Side-chain changes in a minibinder against a cyclic-di-GMP-binding biofilm dispersal mediator protein

The starting design is a 90-residue minibinder that rests all three of its helices against its target, the cyclic-di-GMP-binding biofilm dispersal mediator protein from Alphaproteobacteria. All structures and binding outcomes here are computed predictions, not measurements.

Target sequence: MTWFVTGASSGLGLEMVRLLVARGAVVRATGRRAPDQLPADFPDCPYLPCDLSDPRAVAELADWATGQGRVQAAVLNAGAGYFRPLARETPEDIARVLAINLEANITLAHRLRPALAGGRLGLVGSVAQKGAAGMPVYAASKAALDGFGRALAEEWRGAVTVRVLHPGPVATGMATRAGRTPDFADRLFLPPRRTAAALLHALEARRGADRQTVSFLRVGLHRLGGRTV

Starting design: SNKYLDMIKEILKELEKQDKAMDKDGSVSKQAKKNFKNLVKSLRKFVKLVKEFLELRKDPKKNKKKIKKVQKKLAKTLDDLDLAKLRVQQ

A model of the two together, with the target as the first chain:
């Protein structure tokens, strides 16, 4: 099963590529980092660095991702921006967040469609799509991605399985890049590997909603038989 | 005893302890204190609802309507918790 994963040089994307390669999947991975900036233990798979805010780079990436034929599953996981109130946004940062989080994903879905026939497309959103205070641009980008993905799931029904997957907060680089590590974070947040596993499962399940939310307390409650996702 | 309920109760105790420590800490901003209090409040509500859910599940036929009601409240509280966790994580 051939996979294409964006945002693969760190965080959830890296953990998803690790899980996929470990189980013998064929993966083509992309991320922002140059190859010599990848972790020493980066999985043995083809990797192409790409700036998803650059439309020419996105077009070249799509050609690369499909150049060897069919893509049976794609996970569009790359994202930028986070906690920034509107007063601290710049026009350049606003454009970049929208380009990476929304436009690149739409372009990739459009260009990958012929290669995805009979396959699966996962769009990684965020629980911030419900309107997270303190991050209005990021929240808007993820809400727009949710709307796009749900409309696309209906349009492609029977041809490509499309699912929008909203992870809750994880103990990942977003919090670490901000320089904050709350003492309780490990107890209240899914580890990145477990979140990555849950996202892959949600995409691969034969049955599932077009939009799903994955977070620590939801996973535990679902095992109790509480159907609240 | 239910392991999931015991775990979320223990987490709540730890958060309530942290909340008290943050109230005393002059280096913590007013907004960070408020965000953390909202997280604690949301988790406390979630613990109550999980306890109620488990009690009602002891007789699912008798409590069918009440279970549906608690499930709706659980869904909303989970949304509030996810957003509260994002705000604290900033």
């Amino acid at each position: 099963m051939t996979w294409f994963v964006t945002g693969a040089s760190s965080g959830l994307g890296l953990e998803m590529v690790r899980l996929l390669v470990a189980r013998g999947a064929v993966v083509r991975a992309t991320g922002r980092r140059a190859p010599d900036q990848l972790p020493a233990d980066f999985p043995d798979c083809p990797y192409l660095p790409c700036d998803l805010s650059d439309p020419r780079a996105v077009a070249e990436l799509a050609d690369w991702a499909t150049g060897q034929g069919r893509v049976q599953a794609a996970v569009l996981n790359a994202g930028a921006g986070y906690f920034r109130p509107l007063a601290r946004e710049t026009p350049e940062d606003i454009a970049r967040v929208l380009a990476i989080n929304l436009e690149a994903n739409i372009t990739l879905a459009h260009r990958l469609r012929p290669a995805l026939a009979g396959g699966r497309l996962g769009l990684v959103g965020s629980v911030a799509q419900k309107g997270a205070a303190g991050m209005p641009v990021y929240a808007a980008s993820k809400a727009a991605l949710d709307g796009f993905g749900r409309a696309l799931a209906e349009e492609w029904r029977g041809a490509v399985t499309v699912r929008v997957l909203h992870p809750g907060p994880v103990a990942t680089g977003m919090a670490t890049r901000a320089g904050r590590t709350p003492d309780f974070a490990d107890r209240l947040f899914l580890p990145p590997r477990r979140t990555a596993a849950a996202l892959l499962h949600a995409l691969e399940a034969r049955r599932g909603a077009d939009r799903q939310t994955v977070s620590f307390l939801r996973v535990g409650l679902h095992r109790l038989g509480g159907r609240t996702v | 005893s239910n392991k999931y309920l015991d775990m979320i109760k223990e987490i709540l105790k730890e958060l309530e302890k942290q909340d008290k420590a943050m109230d005393k800490d002059g280096s913590v901003s007013k907004q960070a204190k408020k965000n953390f209090k909202n997280l604690v409040k949301s988790l406390r509500k979630f613990v109550k609802l999980v306890k109620e859910f488990l009690e009602l599940r002891k007789d699912p036929k008798k409590n069918k309507k009440k279970i549906k009601k608690v499930q709706k409240k659980l869904a909303k509280t989970l949304d509030d918790l996810d957003l509260a966790k994002l705000r604290v994580q900033q």

Binder helices 1 and 2 cover two largely hydrophobic stretches of the target, F184 to L188 and F216 to G225. Helix 3 runs from target L221, past the positively charged K130 and R218, toward target loops carrying A133, P169 and F189. Each design is compared with the baseline, meaning the best design up to that point.

K85->T in the binder is predicted to bind better. The helix 3 lysine lies against target P169, L188 and F189 and hydrogen-bonds to the L188 backbone, whereas threonine keeps only P169 and F189. Nearby, binder D82 trades a hydrogen bond to target S215 for contact with P169. A short, neutral side chain may suit these nonpolar surroundings better than a charged one. This design becomes the baseline.

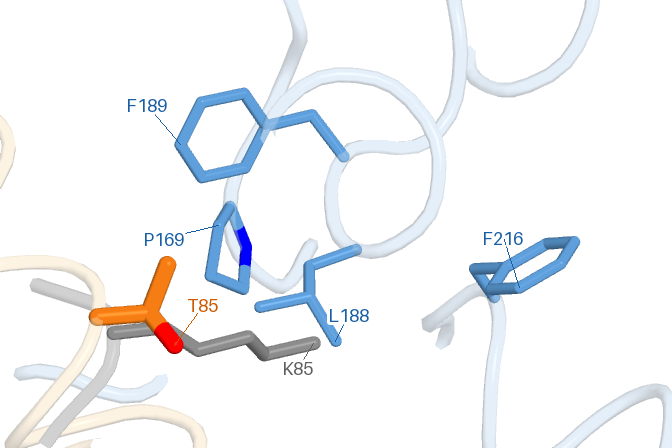
K85->T beside target P169, L188, F189 and F216, with the old side chain gray, the new one orange and target residues blue. Each close-up shows one of several predicted models, with close polar atoms joined by dashes; the text counts only contacts that most of the models share.

For V88->Q, the model expects binding to fall. Neither side chain at this helix 3 position consistently reaches the target. Binder D82 regains its bond to target S215 and binder L86 meets target M135, so the contacts do not explain the decline. V88 stays.

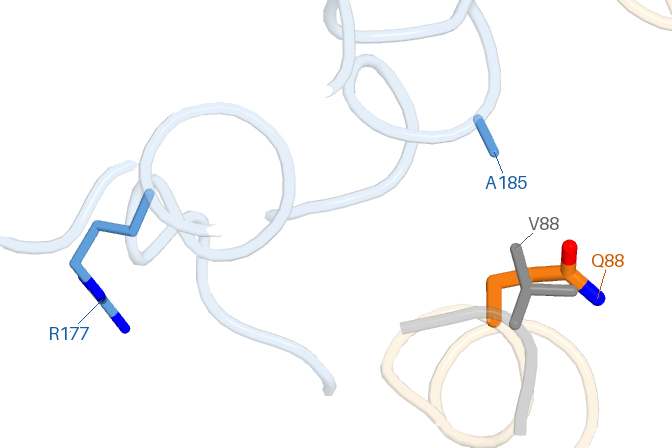
V88->Q, shown with target R177 and A185.

If the binder acquires E10->D, the complex is predicted to be about as stable as before. The helix 1 glutamate forms a salt bridge with target R187, which the shorter aspartate only grazes. Binder F36 and L54 gain contact with target F184 and L224, respectively. The bridge may be worth little, or these gains may offset it. The baseline is unchanged.

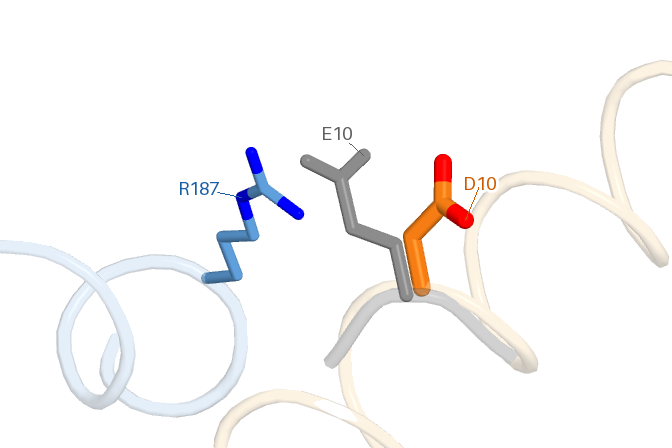
E10->D, shown with target R187.

Judged against the baseline, the design with Y4->F and R57->K has a looser predicted hold on the target. In helix 1, Y4 hydrogen-bonds to the backbone of target L217 and lies against G220, L221 and L224. Phenylalanine, lacking the hydroxyl, loses the bond and the L221 contact. In helix 2, R57 bonds to the backbone of target L224, which lysine merely brushes. Either lost bond could account for the result, and neither change is kept.

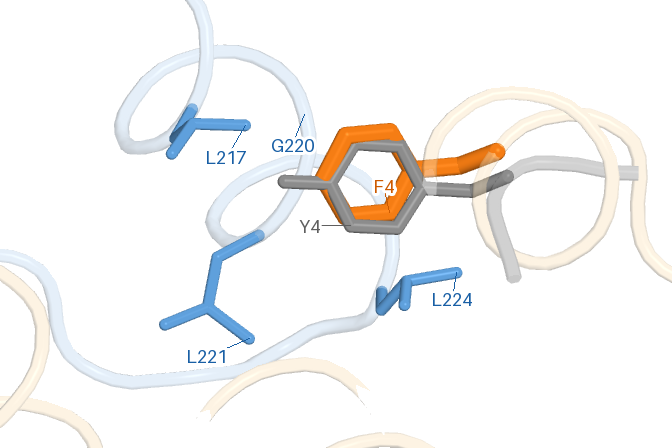
Y4->F, shown with target L217, G220, L221 and L224.

Introducing L78->I sharply decreases the binder's predicted affinity. The helix 3 leucine sits against target L217, R218 and T228, and isoleucine exchanges T228 for L221. That modest shift does not readily explain so large a loss. Isoleucine branches closer to the backbone, which may compromise both the fit and the helix. L78 is retained.

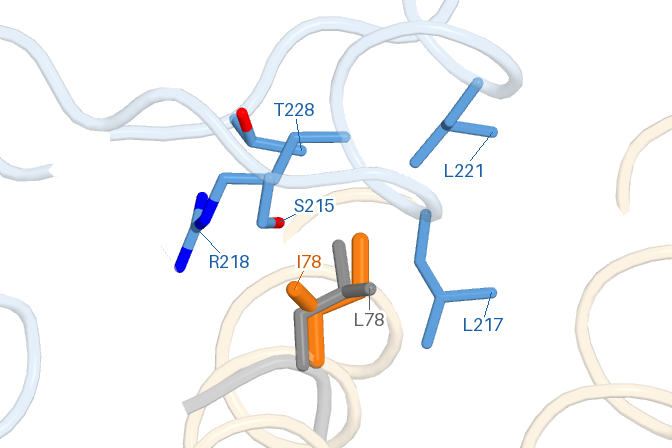
L78->I, shown with target S215, L217, R218, L221 and T228.

For Q90->D, the prediction is worse binding. In the baseline, the binder's C-terminal glutamine touches target F83 and M135, while aspartate reaches only F83. A shorter, charged side chain is plausibly a poorer partner for these hydrophobic residues, and the change is dropped.

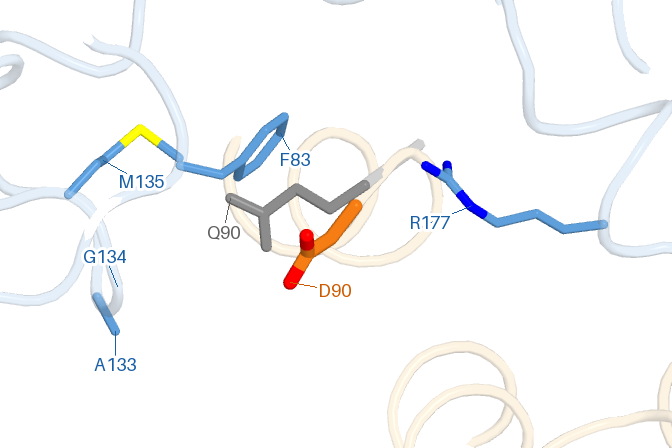
Q90->D, shown with target F83, A133, G134, M135 and R177.

With R87->L, binding is expected to weaken. The helix 3 arginine rests on target A133 and hydrogen-bonds to its backbone. Leucine preserves the contact without the bond. Neighboring contacts also shift, with binder D82 moving from target P169 to S215 and binder L86 from target A128 to M135. The missing bond is a possible cause, and the baseline stands.

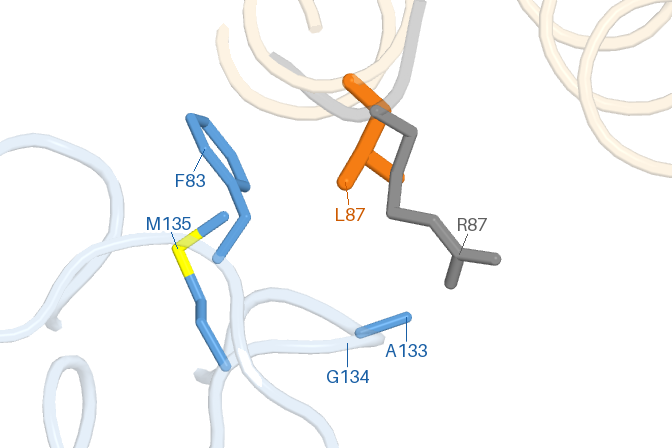
R87->L, shown with target F83, A133, G134 and M135.

Assuming the binder takes on Q89->F, the modeled complex is about as stable as the baseline. Near the end of helix 3, glutamine bonds to the backbone of target V170 and touches F189. Phenylalanine gives up the bond and lies against A185 and F189. Added nonpolar contact may compensate for the lost polar one. The change is not carried forward.

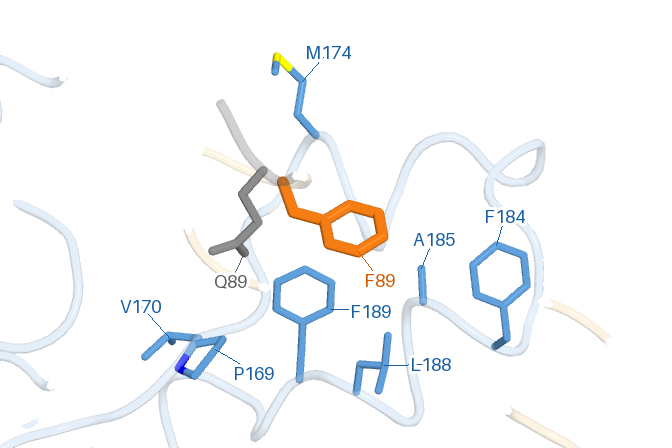
Q89->F, shown with target residues including P169, V170, A185 and F189.

Relative to the baseline, the F46->I design has a far looser predicted grip. The helix 2 phenylalanine presses against target L217, which isoleucine hardly reaches. The larger ring probably fills space between the binder and this target helix, and it may also support the binder's own core. F46 remains.

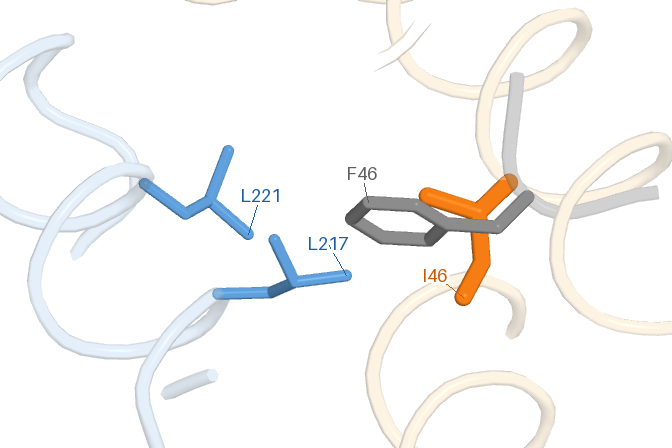
F46->I, shown with target L217 and L221.

Introducing S1->W and L15->M together greatly lowers predicted affinity. In the baseline, the N-terminal serine only skims target L224, while L15 in helix 1 lies against target F184. The altered binder cannot be placed reliably on the target, so its contacts are unknown and the loss cannot be assigned to either change. Both are discarded.

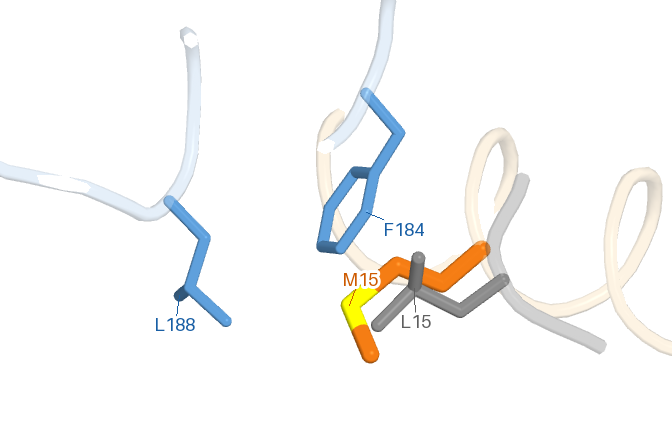
L15->M, shown with target F184 and L188.

D82->W with V88->A is predicted to bind far worse. In helix 3, D82 forms a salt bridge with target R218 and touches V127 and P169, whereas V88 has no lasting target partner. The new complex is too uncertain for its contacts to be read. Replacing a small, charge-paired residue with a bulky ring seems the likelier cause, although this design does not separate the two changes. Neither is adopted.

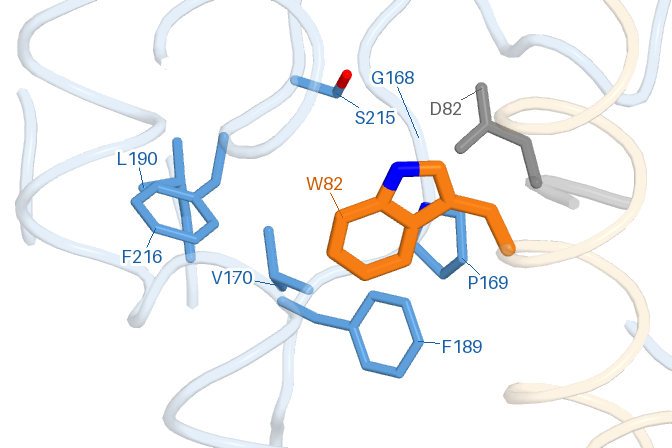
D82->W, shown with target residues including P169, F189, S215 and F216.

For Y4->L, the model expects binding to fall steeply. Leucine still touches target G220 and L224 but loses L221 and the hydrogen bond to the L217 backbone. Phenylalanine loses the same two interactions in the earlier paired design, suggesting that this site favors tyrosine's combination of reach and a hydroxyl. The binder keeps Y4.

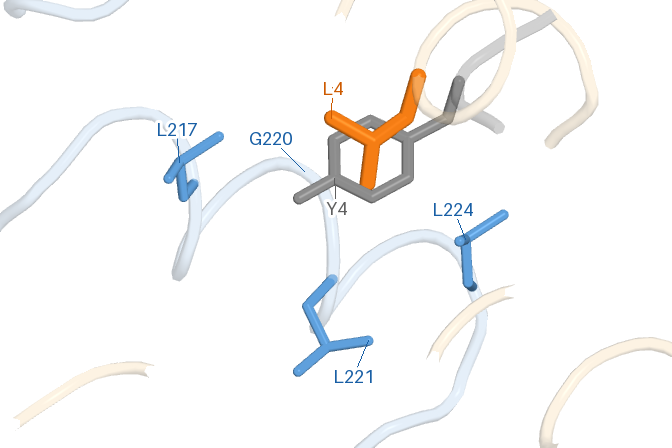
Y4->L, shown with target L217, G220, L221 and L224.

Should the binder acquire M7->D and D79->N, the complex is predicted to be less stable. In helix 1, methionine lies against target F216, a contact that aspartate does not maintain. In helix 3, the salt bridges from D79 to target K130 and R218 become hydrogen bonds from neutral asparagine. Lost hydrophobic contact, lost charge pairing or both may be responsible. The pair is set aside.

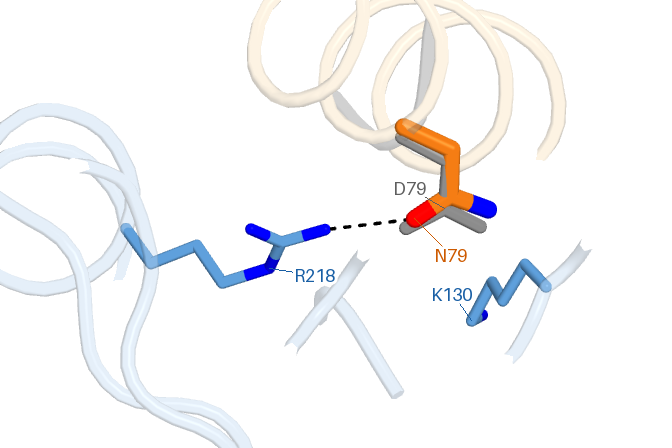
D79->N, shown with target K130 and R218.

Compared with the baseline, the S1->V design holds the target more loosely in the model. Serine has only marginal contact with target L224, and valine has no persistent partner. So small a difference leaves the result unexplained, and S1 stays.

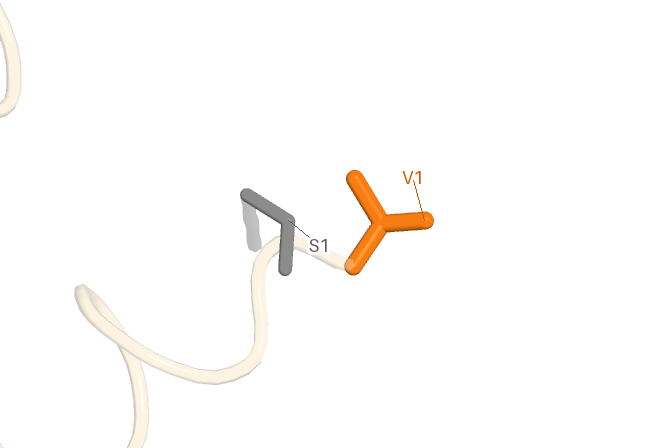
S1->V, with the old binder laid onto the new pose and no target residue close enough to draw.

Introducing E10->K leaves predicted affinity about the same. The salt bridge to target R187 disappears, and lysine finds no stable replacement. Since both shortening the side chain and reversing its charge are tolerated, this bridge appears to contribute little, as is common for ion pairs exposed to water. The baseline keeps E10.

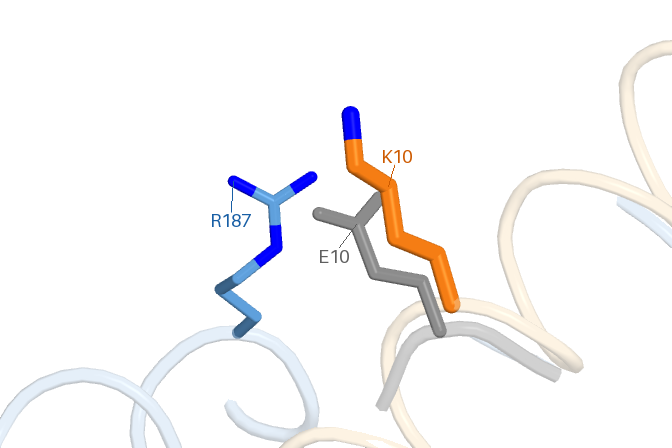
E10->K, shown with target R187.

For A32->R with R87->Y, the prediction is far better binding. In helix 2, alanine makes no sustained target contact, whereas arginine reaches a salt bridge with target D183 and lies against R180 despite their like charges. In helix 3, tyrosine preserves the contact and backbone hydrogen bond with target A133 and adds A132.

Elsewhere, binder Q18 gains contact with target D183 and a bond to the F184 backbone, and binder I11 meets target F216. Binder D82 and T85 lose target P169 and F189, respectively. The improvement may come from engaging both target loops more fully, but neither change can be credited alone. Both are carried forward.

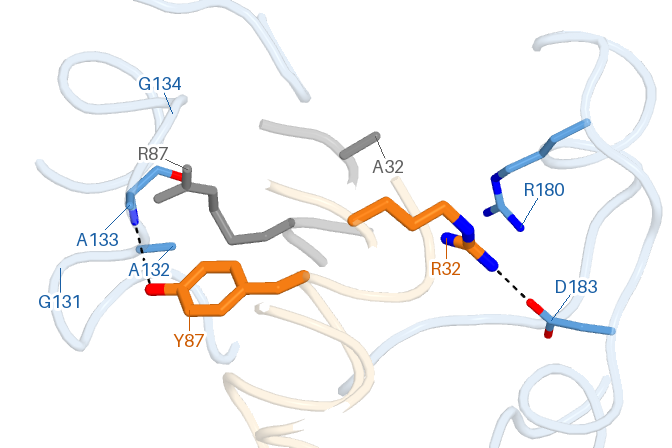
R87->Y and A32->R, shown with target G131, A132, A133, G134, R180 and D183.

The best design overall combines K85->T, A32->R and R87->Y. It is predicted to bind far better than the starting design, and its interface is modeled with confidence.

Final design: SNKYLDMIKEILKELEKQDKAMDKDGSVSKQRKKNFKNLVKSLRKFVKLVKEFLELRKDPKKNKKKIKKVQKKLAKTLDDLDLATLYVQQ

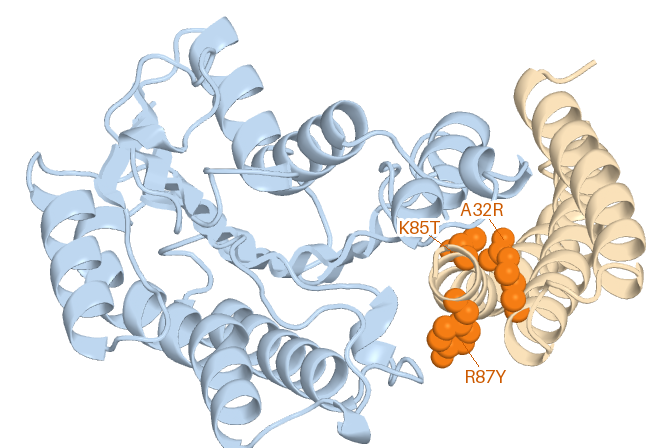
The whole final complex, with the target pale blue, the binder pale orange and side chains that differ from the start as orange spheres.

The predictions favor a binder that covers the target helix from L217 to L224 with closely fitting side chains: tyrosine at binder position 4, phenylalanine at 46 and leucine at 78. Hydrophobicity alone appears insufficient, since leucine at 4 and isoleucine at 46 or 78 each carry a large predicted cost. Beside this patch, aspartates at binder 79 and 82 pair with target K130 and R218, binder M7 and L15 cover target F216 and F184, and binder R57 bonds to the target backbone at L224. These five seem worth preserving, although the evidence comes only from paired changes.

Along the target loops, the predictions favor a small, neutral threonine at binder 85 beside target P169. They also favor, as a pair, an arginine at binder 32 that reaches target D183 and a tyrosine at binder 87 that both covers target A133 and bonds to its backbone. They disfavor leucine at binder 87 and aspartate at 90, along with glutamine at 88 and valine at 1 for reasons the contacts do not reveal. Binder positions 10 and 89 tolerate the changes tried, with no predicted gain.